# Fitting a nanobody to a helical face of an Hpt domain

The target, an Hpt domain-containing protein from Sulfuriflexus, presents a largely helical site where leucine, methionine and tyrosine lie among charged and polar side chains. A binder must cover the oily surface without stranding polar groups that would otherwise bond to water.

Target sequence: METTTPIYDKDLSLQLAGGKPDLAEQMLGMLLRDLPQLCEQANVAAAANDNEALFRSVHKINGSTRYCGVPALGEAADELELEIKAGSTDITAAIQRLNEEAERLIALKKQ

Starting nanobody (VHH): QVQLQESGGGLVQPGGSLRLSCAASGTIGRIPVMGWYRQAPGKERELVASILDTGSTYYAESVEGRFTISRDNVKNTLYLQMNSLKPEDTAMYYCRDMLTDSWGQGTQVTVSS

All structures and outcomes here are computed, with predicted complexes judged at their interface, and none is measured. Numbering runs sequentially along each chain, without an antibody numbering scheme. Each trial edits the parent sequence, meaning the best design so far, and is compared with it.

## Trial 1: T57I/D101N

The binder's T57, in CDR2, grazes target M30, R33 and D34, while its D101, in CDR3, forms a salt bridge with target K20. When you put T57I/D101N into the binder, predicted affinity falls sharply. No reliable pose emerges. Asparagine cannot supply the charge for the salt bridge, a plausible cause, but the loss of threonine's hydroxyl could also contribute.

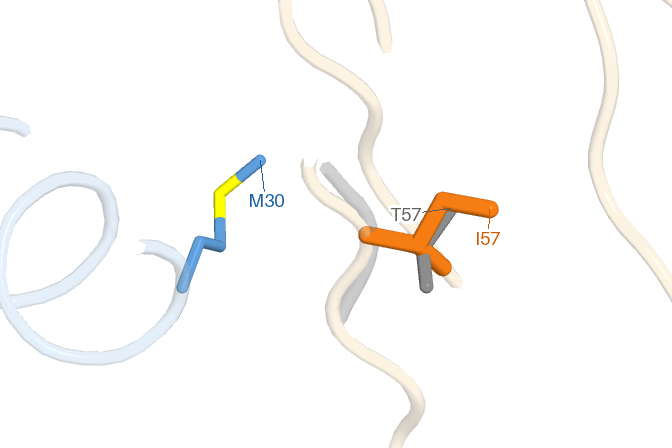
T57I laid onto the parent's pose near target M30, with the old side chain gray, the new one orange and target residues blue. Only one of the repeated predictions is pictured each time, with dashes for its possible hydrogen bonds; the description keeps to bonds found in a majority of the models.

## Trial 2: S56H

Binder S56, in CDR2, hydrogen-bonds to target D34. The computed result for S56H is tighter binding. Histidine keeps that bond, adds one to target S64 and packs against M30, L31, D34, K60 and S64, although binder L52 loses contact with target Y67. The ring probably fills space that serine leaves empty. S56H joins the parent sequence.

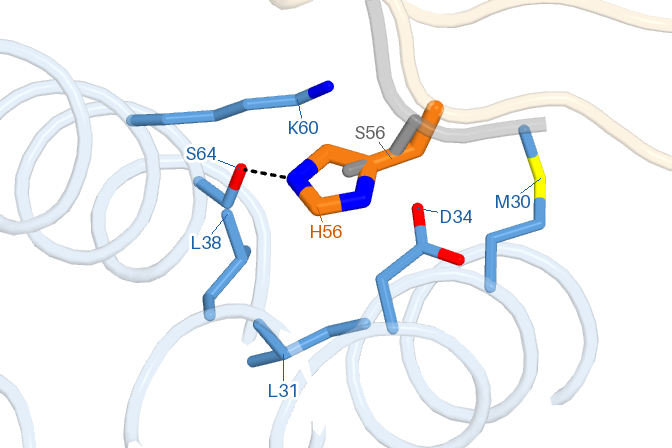
S56H among target M30, L31, D34, L38, K60 and S64.

## Trial 3: D53S/G55A

In CDR2, D53 packs against target Y67 and hydrogen-bonds to it, and G55 brushes target K60. As a variant of the parent sequence, D53S/G55A is a weaker predicted binder. Serine keeps the hydrogen bond but loses the packing, and alanine adds no real contact. Either the lost packing or the loss of glycine's backbone freedom could be responsible.

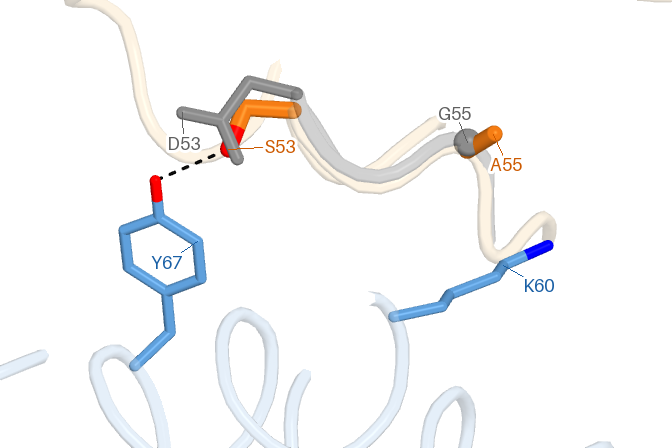
D53S/G55A with target K60 and Y67.

## Trial 4: Y59L/M98Q

Binder Y59, in CDR2, lightly touches target R33, and M98, in CDR3, rests against target L23. Y59L/M98Q seems to enhance predicted affinity. Glutamine still packs on L23 and adds a hydrogen bond to target Q26, while L59 makes no lasting contact and binder T54 loses its bond to target S64. The new amide bond is an attractive explanation, though the two edits are not separated. Both are carried forward.

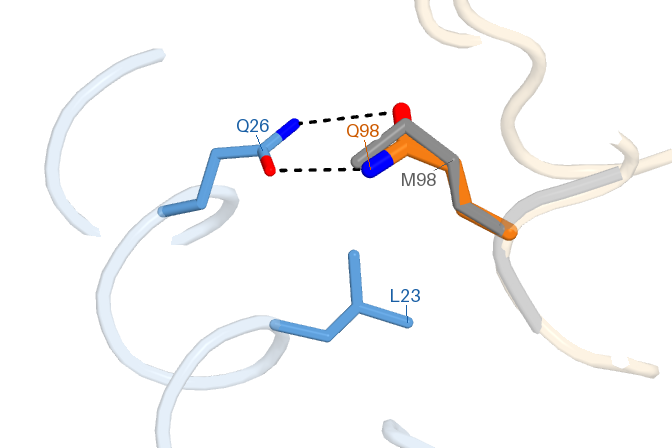
M98Q beside target L23 and Q26.

## Trial 5: Y58L

The ring of binder Y58, in CDR2, lies against target M30. When you put Y58L into the binder, modelled affinity drops steeply. The variant has no dependable pose. Methionine packs well on aromatic faces, and a shorter, branched leucine probably cannot offer the same surface.

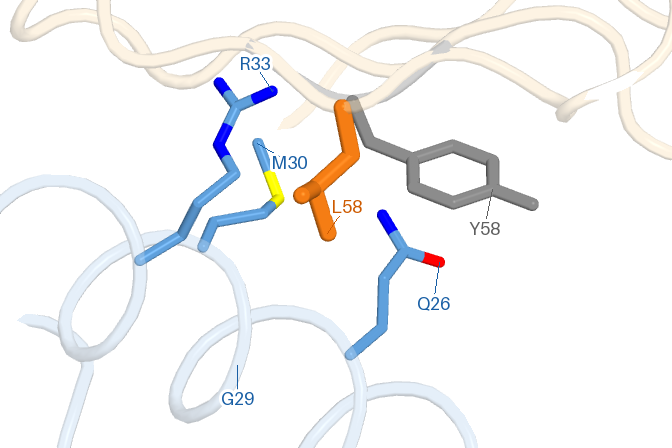
Y58L laid onto the parent's pose near target Q26, G29, M30 and R33.

## Trial 6: L52M

Binder L52, in CDR2, packs against target M27 and M30. For L52M, computed binding is essentially unaltered. Methionine keeps both contacts and reaches target Y67, and binder H56 touches target L31. One nonpolar chain apparently substitutes for another of similar size, with no net benefit from the added contacts. The parent sequence keeps leucine.

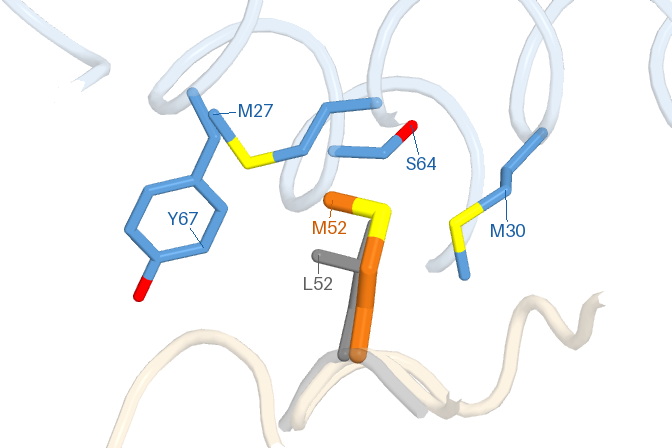
L52M with target M27, M30, S64 and Y67.

## Trial 7: Q98E

Binder Q98 packs on target L23 and hydrogen-bonds to target Q26. Q98E is predicted to be a weaker binder than the parent sequence. Glutamate keeps the packing and makes a backbone hydrogen bond with target K20, but the Q26 bond disappears. Binder L99 gains contact with L23, and binder R96 comes close to the like-charged K20. That repulsion, the lost bond and a charge beside a leucine may all cost something.

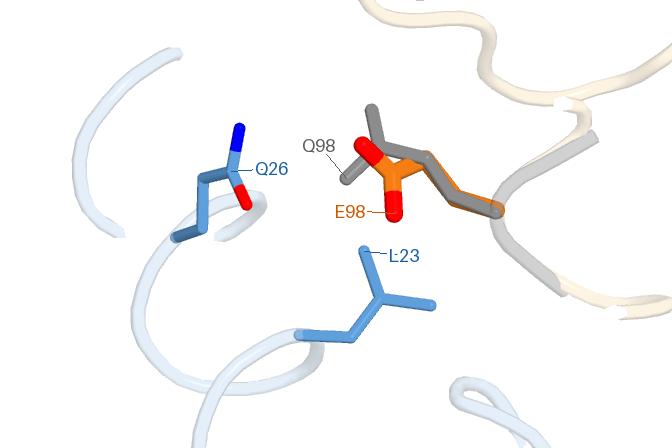
Q98E beside target L23 and Q26.

## Trial 8: R30Y

Binder R30, in CDR1, sits near target R66, pairing two positive charges. R30Y seems to diminish predicted affinity greatly. Yet tyrosine removes that pairing, packs on target Y67 and hydrogen-bonds to it. These apparently favorable contacts do not explain the result.

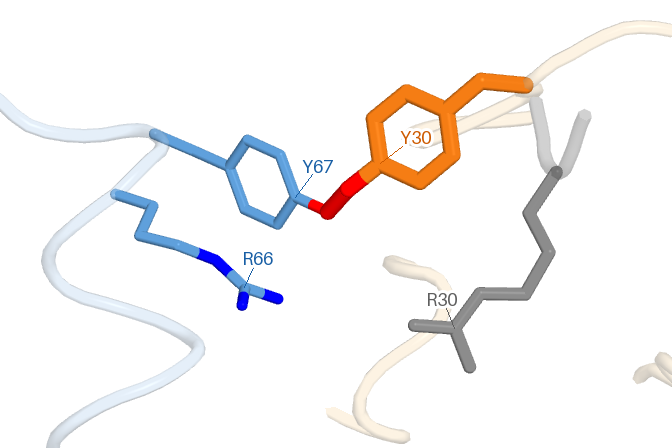
R30Y near target R66 and Y67.

## Trial 9: Y58R

Binder Y58 is still the tyrosine that covers target M30. When you put Y58R into the binder, expected affinity falls. Arginine does pack on M30, and the loss is smaller than with leucine. Its long chain and flat guanidinium group may partly imitate the ring, but both substitutions suggest that an aromatic face fits best.

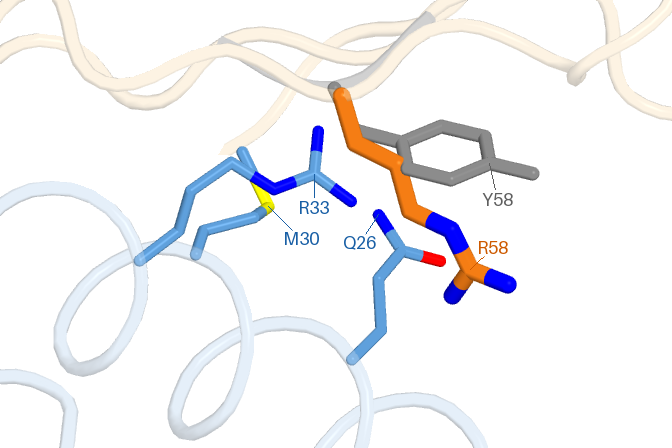
Y58R with target Q26, M30 and R33.

## Trial 10: Q98K

The binder's Q98 contacts target L23 and Q26 with an uncharged side chain. The computed result for Q98K is much weaker binding. Lysine keeps both the packing and the hydrogen bond. Elsewhere, binder T54 regains its bond to target S64, and H56 trades packing on S64 for L31. The contacts hardly account for so large a loss. Since glutamate also fares poorly, this position may disfavor either charge, with nearby target K20 perhaps making a positive one worse.

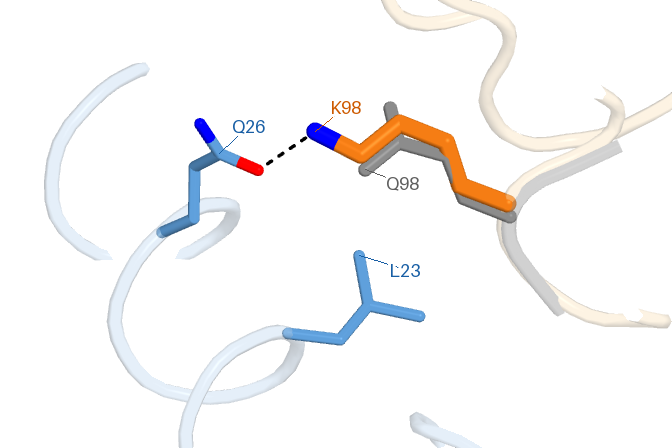
Q98K beside target L23 and Q26.

## Trial 11: L99S

In CDR3, L99 packs against target A17 and makes a backbone hydrogen bond with target K20. As a variant of the parent sequence, L99S is a far weaker predicted binder. Its placement on the target becomes uncertain. Serine could make the same backbone bond, so the missing nonpolar bulk is the likelier cause.

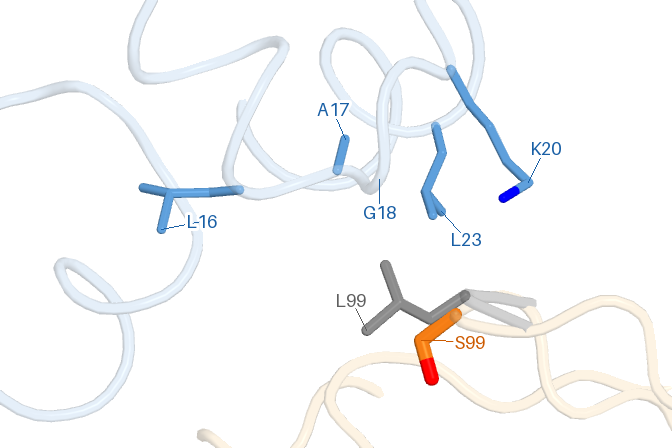
L99S laid onto the parent's pose near target L16, A17, G18, K20 and L23.

## Trial 12: H56Y/T57D

Binder H56 hydrogen-bonds to target D34 and S64 and packs against both and K60. Its neighbor T57 now forms hydrogen bonds with target R33, including one through the backbone. H56Y/T57D seems to reduce predicted affinity severely. No trustworthy pose is found. Tyrosine may be too large, or aspartate may be repelled by D34 despite the adjacent R33, and this trial cannot distinguish the two.

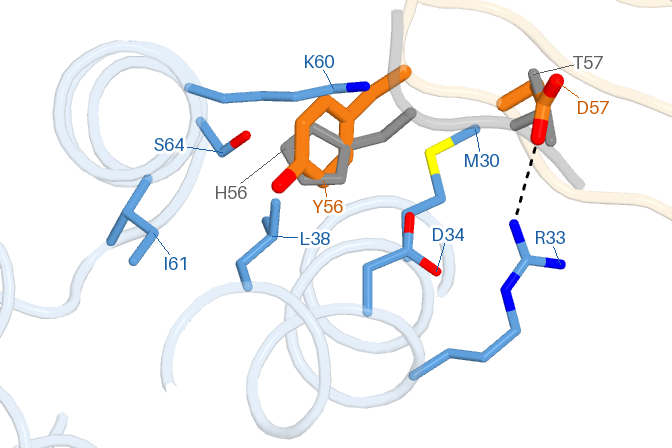
H56Y/T57D with target M30, R33, D34, K60 and S64.

## Trial 13: R30K

Binder R30 again lies near the like-charged target R66. When you put R30K into the binder, predicted affinity holds about level. Lysine makes no persistent target contact. Together with the tyrosine result, this suggests that a flexible, positive side chain suits the position for reasons other than direct contact. The parent sequence keeps arginine.

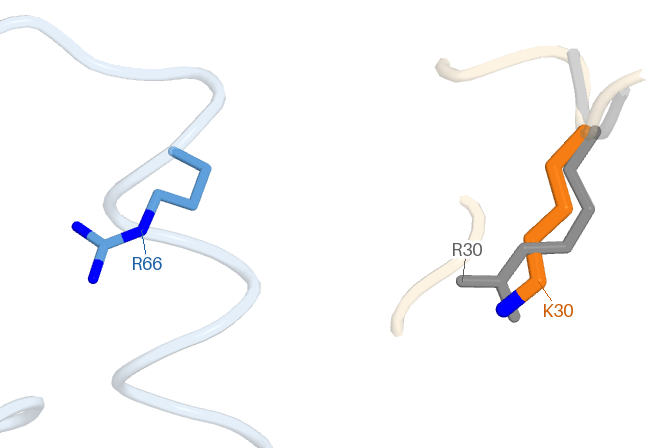
R30K near target R66.

## Trial 14: H56L

Binder H56 combines packing on target D34, K60 and S64 with hydrogen bonds to D34 and S64. For H56L, computed binding is tighter. Leucine gives up those bonds but packs against L31, D34, K60 and S64, and binder T54 recovers its hydrogen bond to S64. Since histidine improves on serine and leucine on histidine, filling this space probably matters more than bonding to its polar rim. H56L enters the parent sequence.

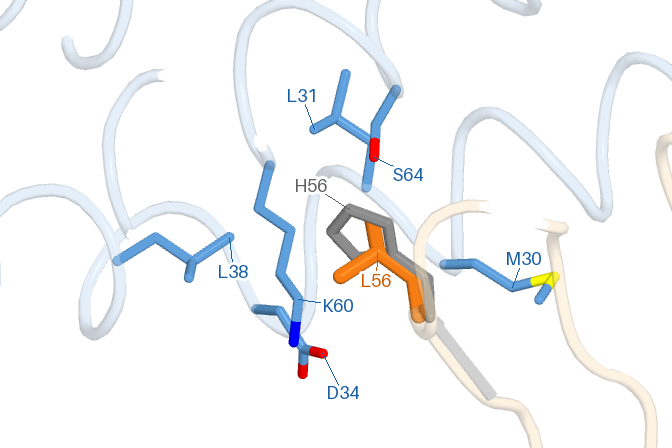
H56L among target M30, L31, D34, L38, K60 and S64.

## Trial 15: L52Y

In the current parent sequence, L52 packs against target M27, M30 and Y67. L52Y is a weaker binder in the prediction. Tyrosine keeps these contacts, reaches target S64 and hydrogen-bonds to the backbone of M27. Binder S50 gains contact with M30, but T54 stops packing on S64. Because methionine is tolerated here, the bulkier, rigid ring may be crowding its neighbors.

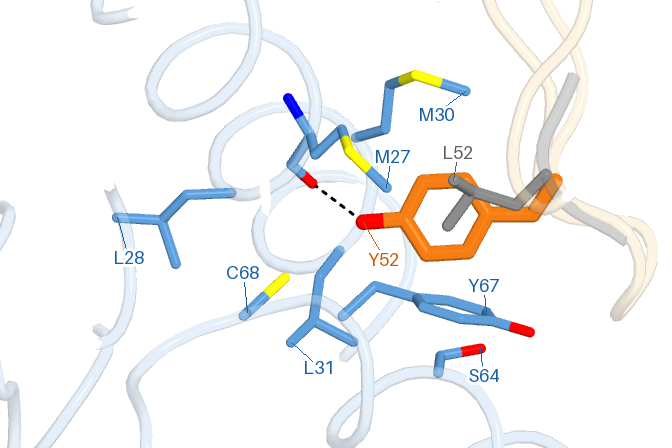
L52Y with target M27, M30, L31, S64 and Y67.

## Trial 16: L99P

Binder L99 rests against target A17. L99P seems to weaken predicted binding drastically. The model cannot place this variant with confidence. Proline restricts the backbone and, like serine, lacks leucine's reach, so both results are consistent with a need for a sizable nonpolar side chain.

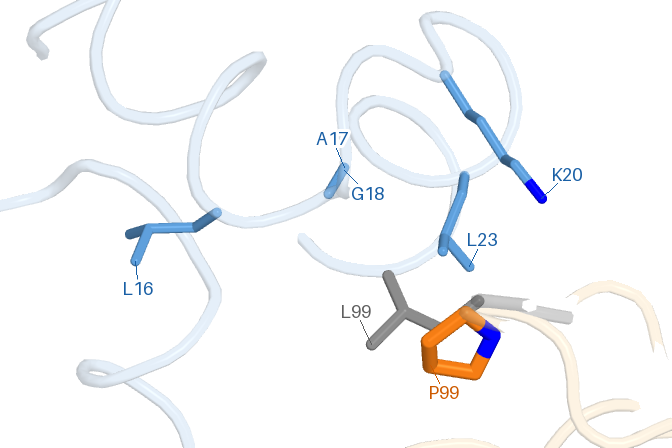
L99P laid onto the parent's pose near target L16, A17, G18, K20 and L23.

## What this target asks of a binder

The best design carries S56L/Y59L/M98Q. Its modelled interface is confident, and it is predicted to bind far better than the starting nanobody.

Final sequence: QVQLQESGGGLVQPGGSLRLSCAASGTIGRIPVMGWYRQAPGKERELVASILDTGLTYLAESVEGRFTISRDNVKNTLYLQMNSLKPEDTAMYYCRDQLTDSWGQGTQVTVSS

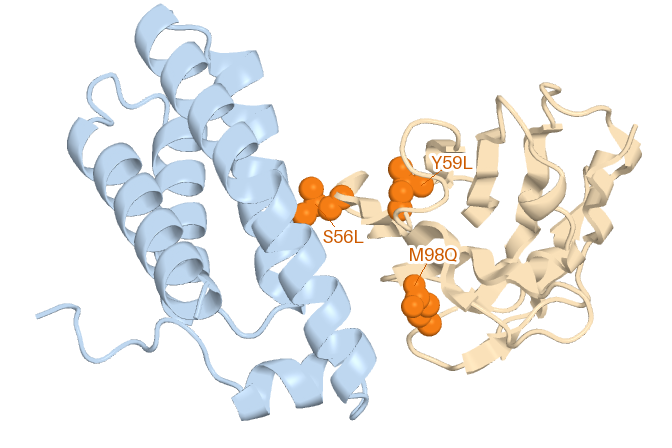
The final complex, with the target pale blue, the binder pale orange and side chains that differ from the start as orange spheres.

The predictions favor well-fitted nonpolar packing in CDR2: leucine or methionine at binder position 52 against target M27, M30 and Y67, leucine at 56 against L31, D34, K60 and S64, and tyrosine at 58 over M30. In CDR3 they favor neutral glutamine at 98, meeting target L23 and Q26, and leucine at 99 against A17.

Other contacts complete the modelled interface, though none is tested alone. Binder P32 and D53 meet target Y67, and V33 covers L23 and M27. Binder S50 and T54 hydrogen-bond to target Q26 and S64, respectively, while binder D101 and framework E64 form salt bridges with target K20 and R33.

The predictions argue against tyrosine at binder positions 30 and 52, leucine or arginine at 58, either charge at 98, and serine or proline at 99. The pairs T57I/D101N, D53S/G55A and H56Y/T57D are also disfavored. On this surface, a side chain's size, shape and charge appear to be better guides than the number of contacts it adds.